# Reading a minibinder interface with EvbL, one step at a time

A tyrosine, with its broad ring and polar tip, stood out at the largely helical site on EvbL, a protein from Actinomycetota. EvbL was the target for a series of variants of a 93-residue minibinder. All structures and binding effects described here were predicted by computation, and none was measured in a laboratory.

Target sequence: MTTKPSVIDSVRALTEPIGDVGGMWMLHPEVLGPCRDAGYPNGYAYYIAGRGGVLGDVDADVVTSAFGFFEPALVRKMWESGIAVEGARAAGARYAAACAQFGRTRLQGFGAAGRLAELAGKVADGVDCTGLALFAAWRAEPRPDDAEARAFLLMHVLRELRGSVHIVAVVASGLHPRDAVLASGGAPHGKQFGWPEPYPEVQRTAKNAAEALTDTVLAGLYAAVLDADEAAELVSLVTSLRALVGGH

Starting binder sequence: GFEDLVDALETAIDVLEKSGDSEFDKLIEILEDILEKAEEAEEEGETDHEKFQSYVHQVLDVLSEYLEKAGFKRMRILWTLIADFLFLDSEEP

Computed backbone of the complex, before any changes:
């Protein structure tokens, strides 16, 4: 028998497929395209109000804190204009329903949806959410009855888990959110997240340290709720799902 | 306005060219056509917000078409570009 991957090995292996699968819907035209018919002024206002609306009717600074990486004036502008449409909770519910529907159509033919939802649900329900505000809000959203939509929504919830842990790791490493964004994706990401030029030099060493700390913290959270076999199975299932939905 | 749209289009074309992915060749051509129109509007001092948004929406539409076809490698590139034009679409008149 070959050496079984540790939980930290599995957490590292989950990063790309959870990020890809759990994020693919968020700015997708199927999700954002209908926002003007619902009264939203633009897709960014809908994205921020929808993703953040699960937090409830909070100040924009709470949303900035929970999102971690966006420039605060951008968040305030988009949050306030977005939640003016139907309120934060309704925006969050709409956006979560769009996630569920996106997954419902794309997971047709994925026979392991039920098992994936079971394992991902153990993580989402079982981990200690201390300091992980956006994750805590997303895991609290109602889940669909059909396994396909439920599994896909849980991919987003697990993406939010890592995202929230990464915010903690970035802050604990003394790395400014702008600098973390620049290290991740350079000037295009700086602009996307609303950070004004000029940009400082990329902080590669600090970002690598924050990534390593993210893996360590996340592995502890996963290990508290999954054994190594379950974590490895989760890797296998998400990797298979990624291949199904990203095959083009 | 149109100056920002021209800058965003030039950036998008550069990113796609630097990717070295020939699947983007037609996309680049389409964006270059929209860039030419945006440059004409900028030179004329155009301030019509509906015309500005129309061009932004044309870019978002074609990027969305490519996103529908994309695997995750191409999807990540297209995400970055889509976000830039969503930001432009958020500008008030």
């Amino acid at each position: 028998m070959t050496t079984k991957p540790s939980v930290i090995d599995s957490v590292r292996a989950l990063t790309e497929p959870i990020g890809d699968v759990g994020g693919m819907w968020m700015l997708h035209p199927e999700v954002l395209g209908p926002c003007r018919d619902a009264g939203y002024p633009n897709g960014y206002a809908y994205y921020i109000a929808g993703r953040g609306g699960v937090l409830g009717d909070v100040d924009a600074d709470v949303v900035t804190s929970a999102f971690g990486f966006f420039e605060p004036a951008l968040v305030r502008k988009m949050w306030e204009s977005g939640i003016a449409v139907e309120g934060a909770r309704a925006a969050g519910a709409r956006y979560a329903a769009a996630c569920a529907q996106f997954g419902r159509t794309r997971l047709q033919g994925f026979g392991a949806a039920g098992r994936l939802a079971e394992l991902a649900g153990k993580v989402a329900d079982g981990v200690d959410c201390t300091g992980l505000a956006l994750f805590a809000a997303w895991r609290a959203e109602p889940r669909p009855d059909d396994a396909e939509a439920r599994a896909f929504l849980l991919m987003h919830v697990l993406r939010e888990l890592r995202g929230s842990v990464h915010i903690v790791a970035v802050v604990a490493s003394g790395l400014h959110p702008r600098d973390a964004v620049l290290a991740s994706g350079g000037a295009p990401h700086g602009k996307q997240f609303g950070w004004p030029e000029p940009y400082p030099e990329v902080q590669r060493t600090a970002k690598n340290a924050a990534e390593a700390l993210t893996d360590t913290v996340l592995a502890g959270l996963y290990a508290a709720v999954l054994d190594a076999d379950e974590a490895a199975e989760l890797v296998s299932l998400v990797t298979s799902l990624r291949a199904l939905v990203g095959g083009h | 306005g149109f100056e920002d749209l021209v800058d965003a289009l030039e950036t998008a074309i550069d990113v796609l060219e630097k990717s070295g992915d020939s699947e983007f060749d037609k996309l680049i051509e389409i964006l270059e056509d929209i860039l030419e129109k945006a440059e004409e509007a900028e030179e004329e001092g155009e301030t019509d917000h509906e015309k500005f948004q129309s061009y932004v929406h044309q870019v978002l539409d074609v990027l969305s078409e490519y996103l529908e076809k994309a695997g995750f490698k191409r999807m990540r590139i297209l995400w970055t570009l889509i976000a830039d034009f969503l930001f432009l679409d958020s500008e008030e008149p």

That tyrosine was the target's Y44, and the site also offered nonpolar side chains such as M24 and L27 and charged ones such as D20 and K191. Each step mutated the baseline, meaning the best binder so far, and was judged against it.

## Step 1: G71Y and S90F

The binder's G71, in a loop, became tyrosine, and S90, on helix 4, became phenylalanine. Neither had assignable contacts, because the starting design could not be placed reliably on EvbL.

Computed binding went down, and the pair was dropped. The variant's placement was also uncertain, so neither ring could be singled out as the cause.

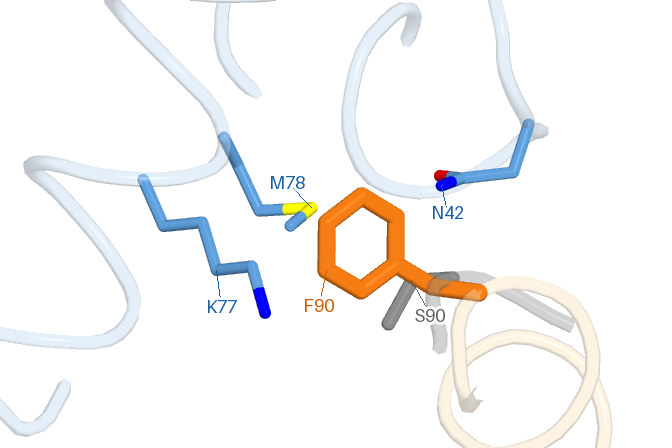
S90F is shown with target residues N42, K77 and M78, with the old side chain gray, the new one orange and the target's residues blue. Each close-up shows one of several predicted models, with close polar atoms joined by dashes; the text follows the consensus of the predictions, so the two can differ.

## Step 2: S64I

On binder helix 3, the small, polar S64, whose partners were unknown, gave way to isoleucine.

The mutation was predicted to be damaging, and serine stayed. No dependable binding arrangement emerged to explain why.

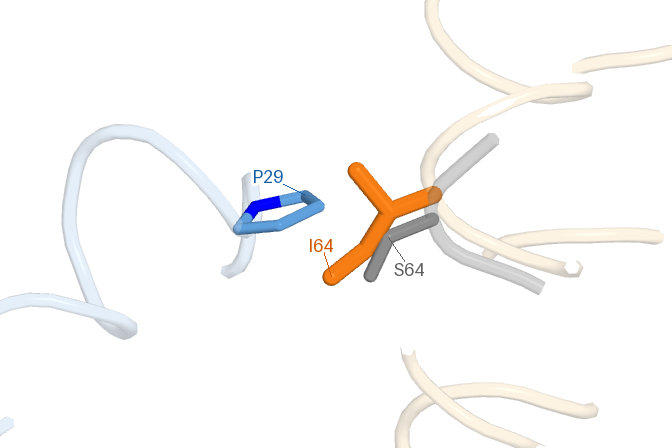
S64I is shown beside the target's P29.

## Step 3: L86D

Aspartate put a short, negatively charged side chain in place of L86 on binder helix 4. The leucine had no established contacts.

This variant was expected to be a weaker binder and was set aside. Its position on EvbL remained unresolved, although aspartate's low helix propensity offered one possible reason for the loss.

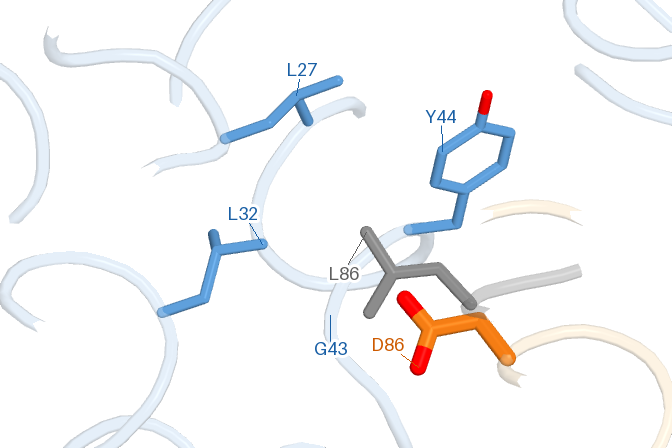
L86D appears with target residues L27, L32, G43 and Y44.

## Step 4: F72N

The binder's F72, at the start of helix 4 and likewise without assignable partners, was changed to asparagine.

Predicted binding was reduced, so phenylalanine remained. Losing a large nonpolar surface may have mattered, but the modelled complex was too uncertain to show this.

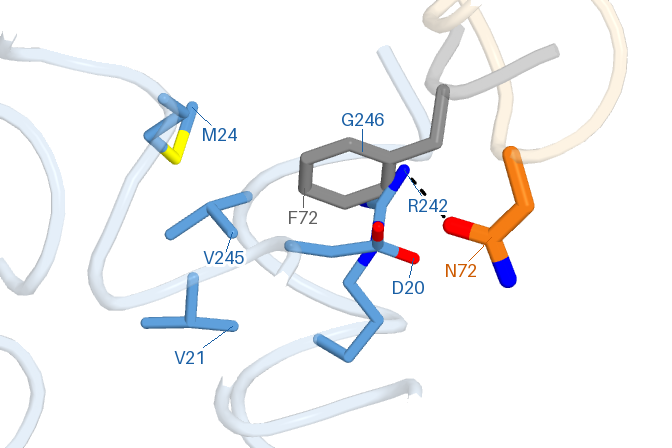
F72N is drawn with target residues including D20, M24, R242 and V245.

## Step 5: Q53Y

Tyrosine replaced Q53 on binder helix 3, another residue whose contacts could not be read.

Computed binding stayed about level, and the starting design remained the baseline. The added ring did not settle where the binder sat.

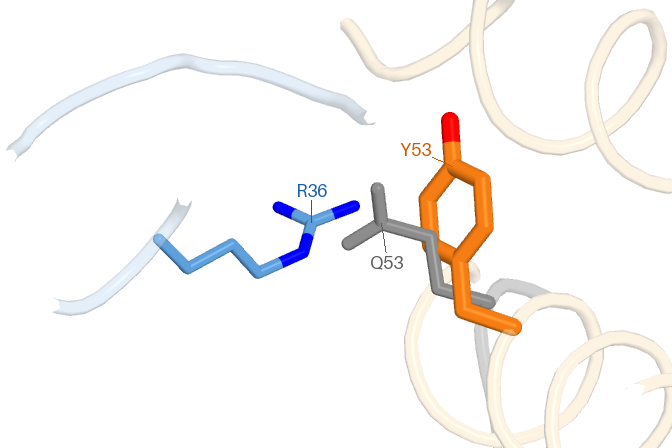
Q53Y is shown with the target's R36.

## Step 6: E68A

E68 on binder helix 3, with no defined target partner, was trimmed to alanine.

Predicted binding was improved, and E68A was carried forward. The binder now had a credible placement, with A68 just grazing the target's H28. So slight a contact suggested that the benefit came from removing glutamate, whose length or charge may have fitted poorly there, or from alanine's preference for helices.

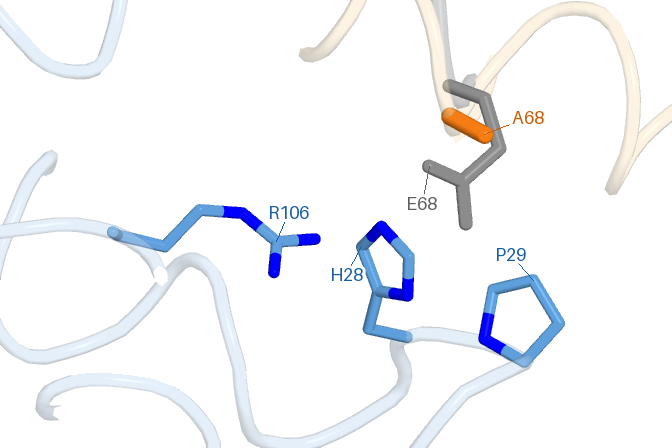
E68A appears with target residues H28, P29 and R106.

## Step 7: I82L

The binder's I82, on helix 4, only brushed the target's L27. It was exchanged for its isomer, leucine.

The exchange was predicted to be tolerated, without a gain, and was not kept. L82 rested more fully against L27, but the closer fit apparently added little.

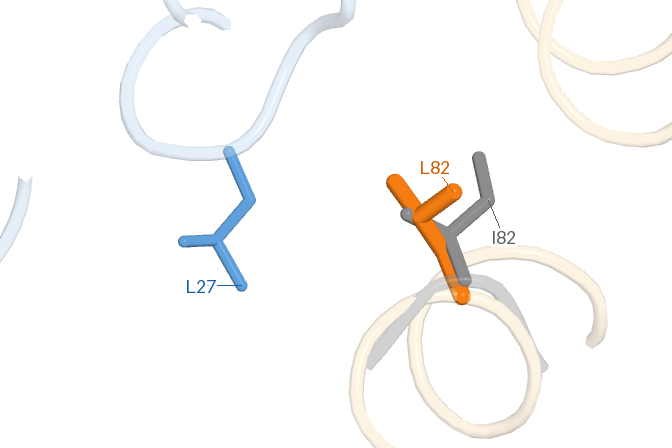
I82L is drawn next to the target's L27.

## Step 8: F72L

Leucine was substituted for the binder's F72, whose ring now lay against target residues D20, V21, M24, R242, V245 and G246.

Computed binding went down sharply, and F72 was retained. The variant no longer had a reliable placement. Since both polar asparagine and nonpolar leucine had fared worse, this position probably needed the ring's size and flat shape to span the neighbouring target helices.

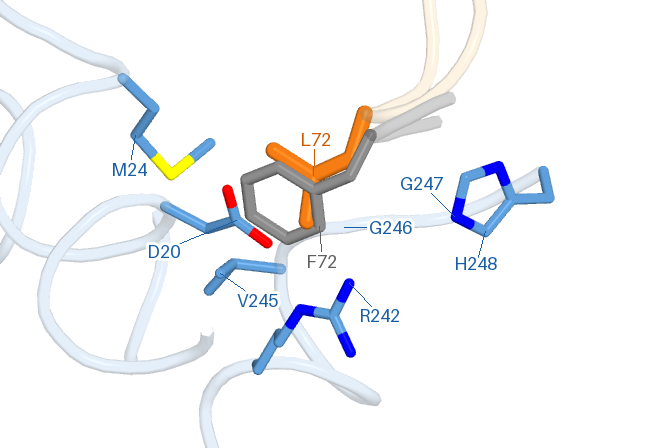
F72L is shown among target residues including D20, M24, R242, V245 and G246.

## Step 9: A83M

A83 on binder helix 4 touched only the target's Q192. It was lengthened to methionine.

The result was expected to be a much stronger binder and became the baseline. M83 kept Q192 and also reached the target's L27 and Y44, probably filling nonpolar space that alanine had left empty. Elsewhere, binder W79 met target M26 and binder D84 formed a hydrogen bond to Q192, while binder L67 lost target H28 and P29, and binder L86 lost Y44.

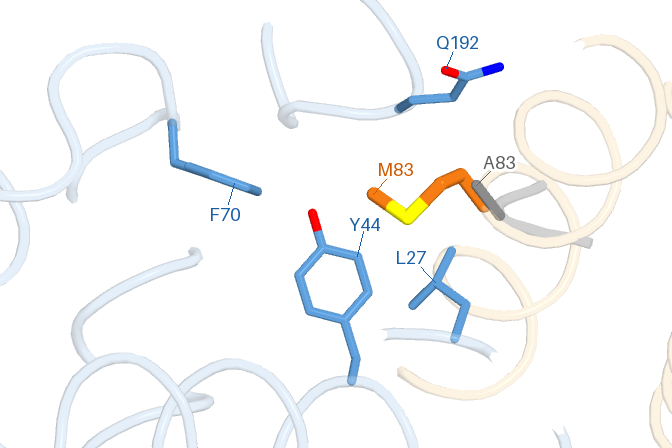
A83M appears with target residues L27, Y44, F70 and Q192.

## Step 10: D84I

The binder's D84, which leaned on the target's Q192 and made that hydrogen bond, was changed to isoleucine.

Predicted binding was greatly improved, and D84I joined the baseline. I84 lay against the target's P188, K191 and Q192. Binder helix 1 also engaged, with D7 forming a salt bridge to K191, T11 touching the same lysine and V15 meeting P188.

The proline ring and the carbon stretches of lysine and glutamine probably suited a nonpolar partner better than a carboxylate, which is costly to strip of water. The gain came despite losing both the D84 hydrogen bond and a backbone hydrogen bond between binder T80 and Q192.

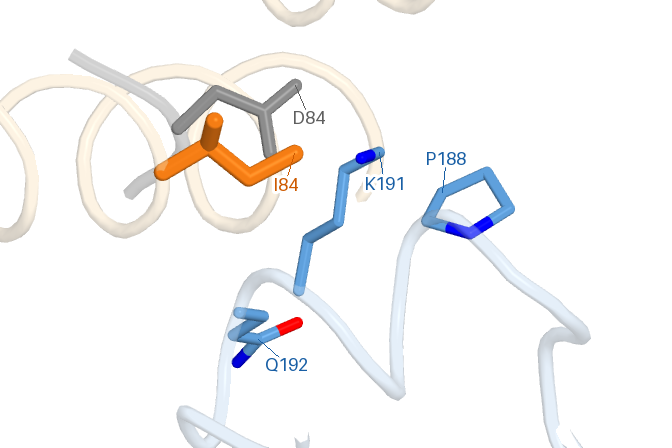
D84I is drawn with target residues P188, K191 and Q192.

## Step 11: Q53L

Leucine took the place of Q53 on binder helix 3, which made no persistent contact with EvbL.

Predicted binding was essentially unchanged, so glutamine stayed. L53 found no steady partner either. Together with Q53Y, this suggested a position outside the working interface.

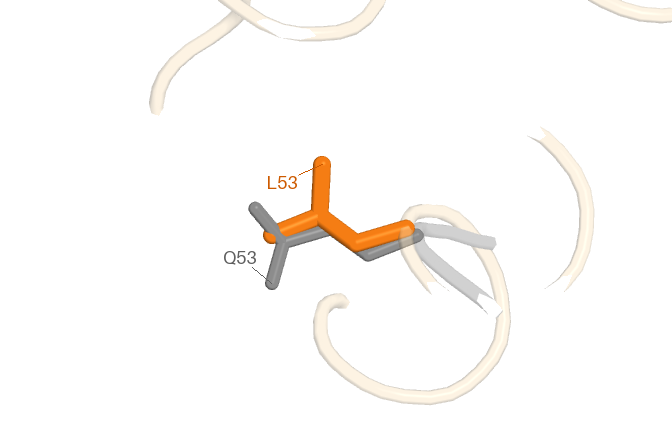
Q53L is shown with no target residue near enough to be drawn.

## Step 12: I82M

The binder's I82, still only skimming the target's L27, was replaced by the more flexible methionine.

Computed binding hardly moved, and the baseline stood. M82 lightly touched the target's L27 and L32. The position seemed too peripheral to discriminate among isoleucine, leucine and methionine.

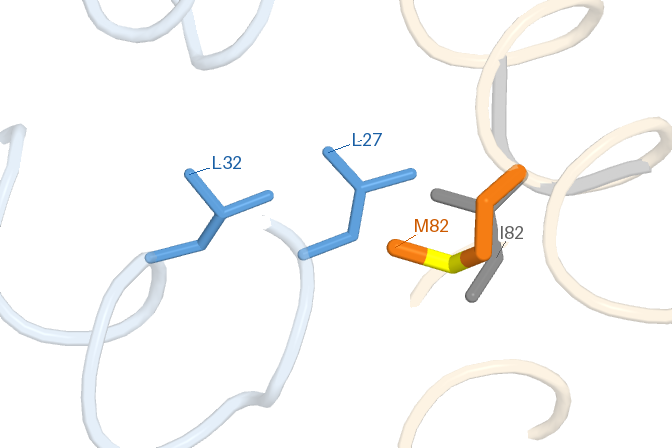
I82M appears beside target residues L27 and L32.

## Step 13: T11I

T11 on binder helix 1 rested against the target's P188 and K191. Mutation to isoleucine preserved its branching but removed its hydroxyl.

The change was predicted to be neutral and was not adopted. I11 had the same partners, suggesting that either side chain covered this patch adequately.

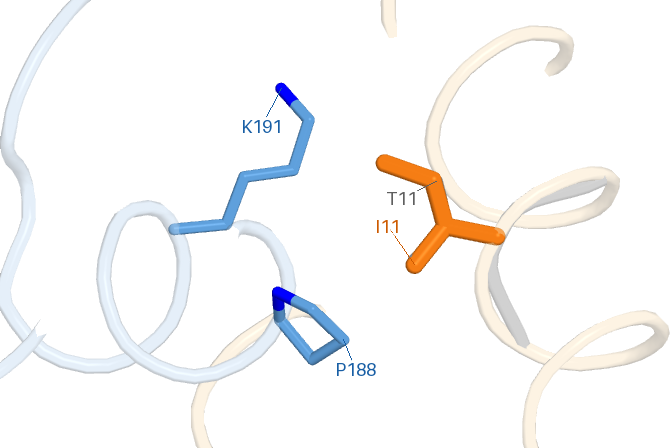
T11I is shown with target residues P188 and K191.

## Step 14: M75I and I84Y

On binder helix 4, M75 became isoleucine and I84 became tyrosine. The methionine had contacted the target's D20 and M24, while I84 had covered P188, K191 and Q192.

The pair was predicted to be severely damaging and was discarded. I75 scarcely reached M24, Y84 retained only K191, and the binder's D7 and T11 both lost that lysine. Shorter reach at 75, excess bulk at 84, or both could have been responsible, as neither mutation was tested alone.

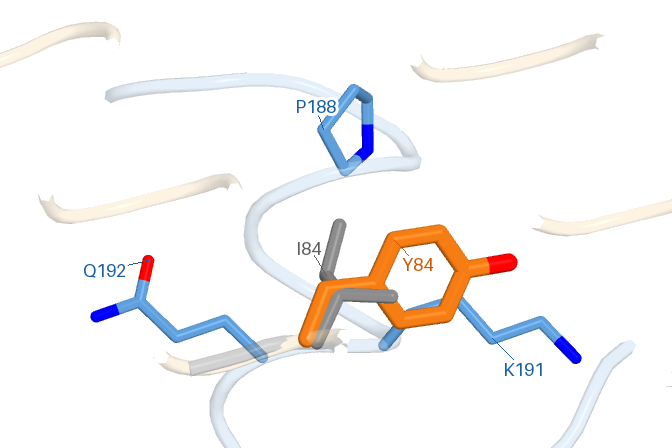
I84Y is drawn with target residues P188, K191 and Q192.

## Step 15: L86E and F87I

Further along binder helix 4, glutamate replaced L86 and isoleucine replaced F87. The leucine had lain against the target's G43 and Y44, and the phenylalanine against Y44 and L74.

Computed binding went up, and both mutations were kept. Each new residue preserved those contacts, and E86 added a hydrogen bond to the G43 backbone. Binder L67 met target P29, binder D89 met target N42, and binder S90 gained a hydrogen bond to target K77. Meanwhile, the binder's M75, M83 and I84 lost the target's D20, F70 and P188, respectively.

Glutamate is longer than aspartate and more comfortable in a helix, which might explain the contrast with L86D. However, the baselines differed, and the contribution of F87I could not be separated.

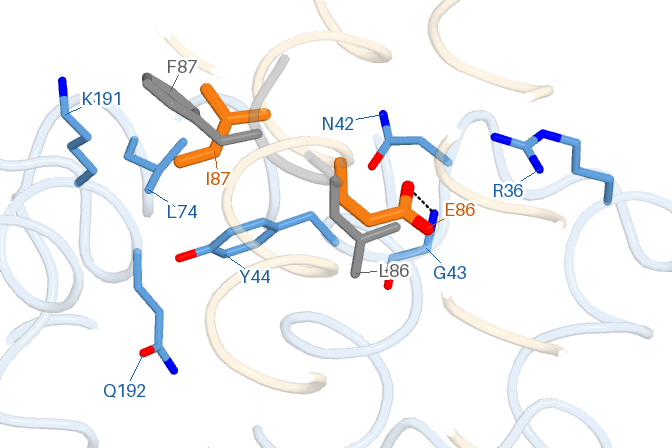
L86E and F87I appear with target residues including N42, G43, Y44 and L74.

## Step 16: S90F

Phenylalanine was tried alone at the binder's S90, which now hydrogen-bonded to the target's K77 and touched M78.

Predicted binding was about the same, and serine was retained. F90 lay against the target's P41, K77, M78 and S81 without the hydrogen bonding. Binder E86 gained a backbone hydrogen bond to target N42, while binder D89 lost contact with it. Added packing may simply have offset the lost polar interactions.

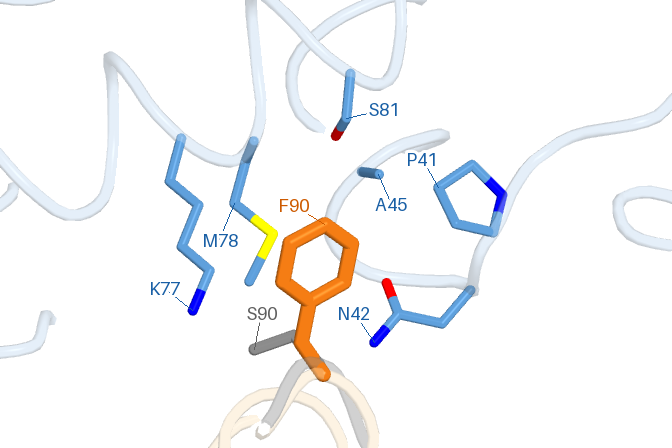
S90F is shown with target residues including P41, K77, M78 and S81.

## Step 17: L67N and W79R

The binder's L67, on helix 3, became asparagine, and W79, on helix 4, became arginine. The leucine had touched the target's L27 and P29, and the tryptophan had covered G23, M24 and L27.

Together they were predicted to be tolerated but brought no advantage, so the baseline held. N67 only grazed the target's L27, H28 and P29. R79 kept L27 and hydrogen-bonded to the G23 backbone, but sat near the target's positively charged R159. Binder R76 gained a salt bridge to target E16 while approaching another like charge, target R242. Favorable and unfavorable changes plausibly cancelled.

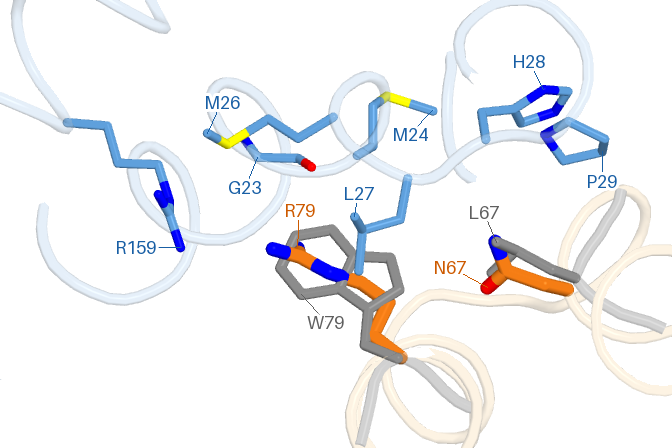
W79R and L67N are drawn with target residues including G23, L27, H28, P29 and R159.

## The final design

The best design was the baseline from step 15, carrying E68A, A83M, D84I, L86E and F87I. It had a confidently modelled interface and was expected to be a much stronger binder than the start.

Final binder sequence: GFEDLVDALETAIDVLEKSGDSEFDKLIEILEDILEKAEEAEEEGETDHEKFQSYVHQVLDVLSEYLAKAGFKRMRILWTLIMIFEILDSEEP

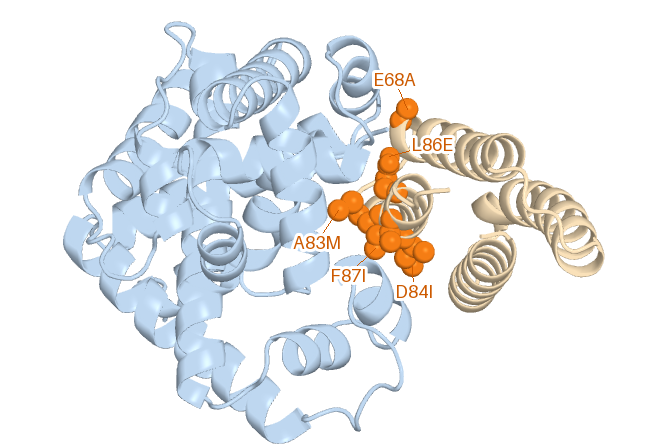
The whole final complex is shown with the target pale blue, the binder pale orange and the side chains that differ from the start as orange spheres.

## What EvbL wanted from a binder

The predictions favored an interface carried by binder helix 4, with well-sized nonpolar side chains. The clearest preferences were phenylalanine at 72 against the target's M24, R242 and V245, a long methionine at 83 reaching L27 and Y44, and isoleucine at 84 against K191 and Q192. On helix 3, they favored a small, uncharged alanine at 68, beside the target's P29.

Binder E86 and I87 were favored as a pair around the target's Y44. Polar contacts bordered the modelled core, including salt bridges from the binder's D7, R76 and D89 to the target's K191, D20 and R36, respectively, though those binder residues were never mutated. Binder positions 11, 53, 82 and 90 accepted the single substitutions tried without a predicted gain.

The predictions argued against shrinking binder residue 72 or 83 and against restoring the acidic residues at 68 or 84. They also disfavored M75I combined with I84Y and, on the starting design at least, S64I, L86D and G71Y combined with S90F.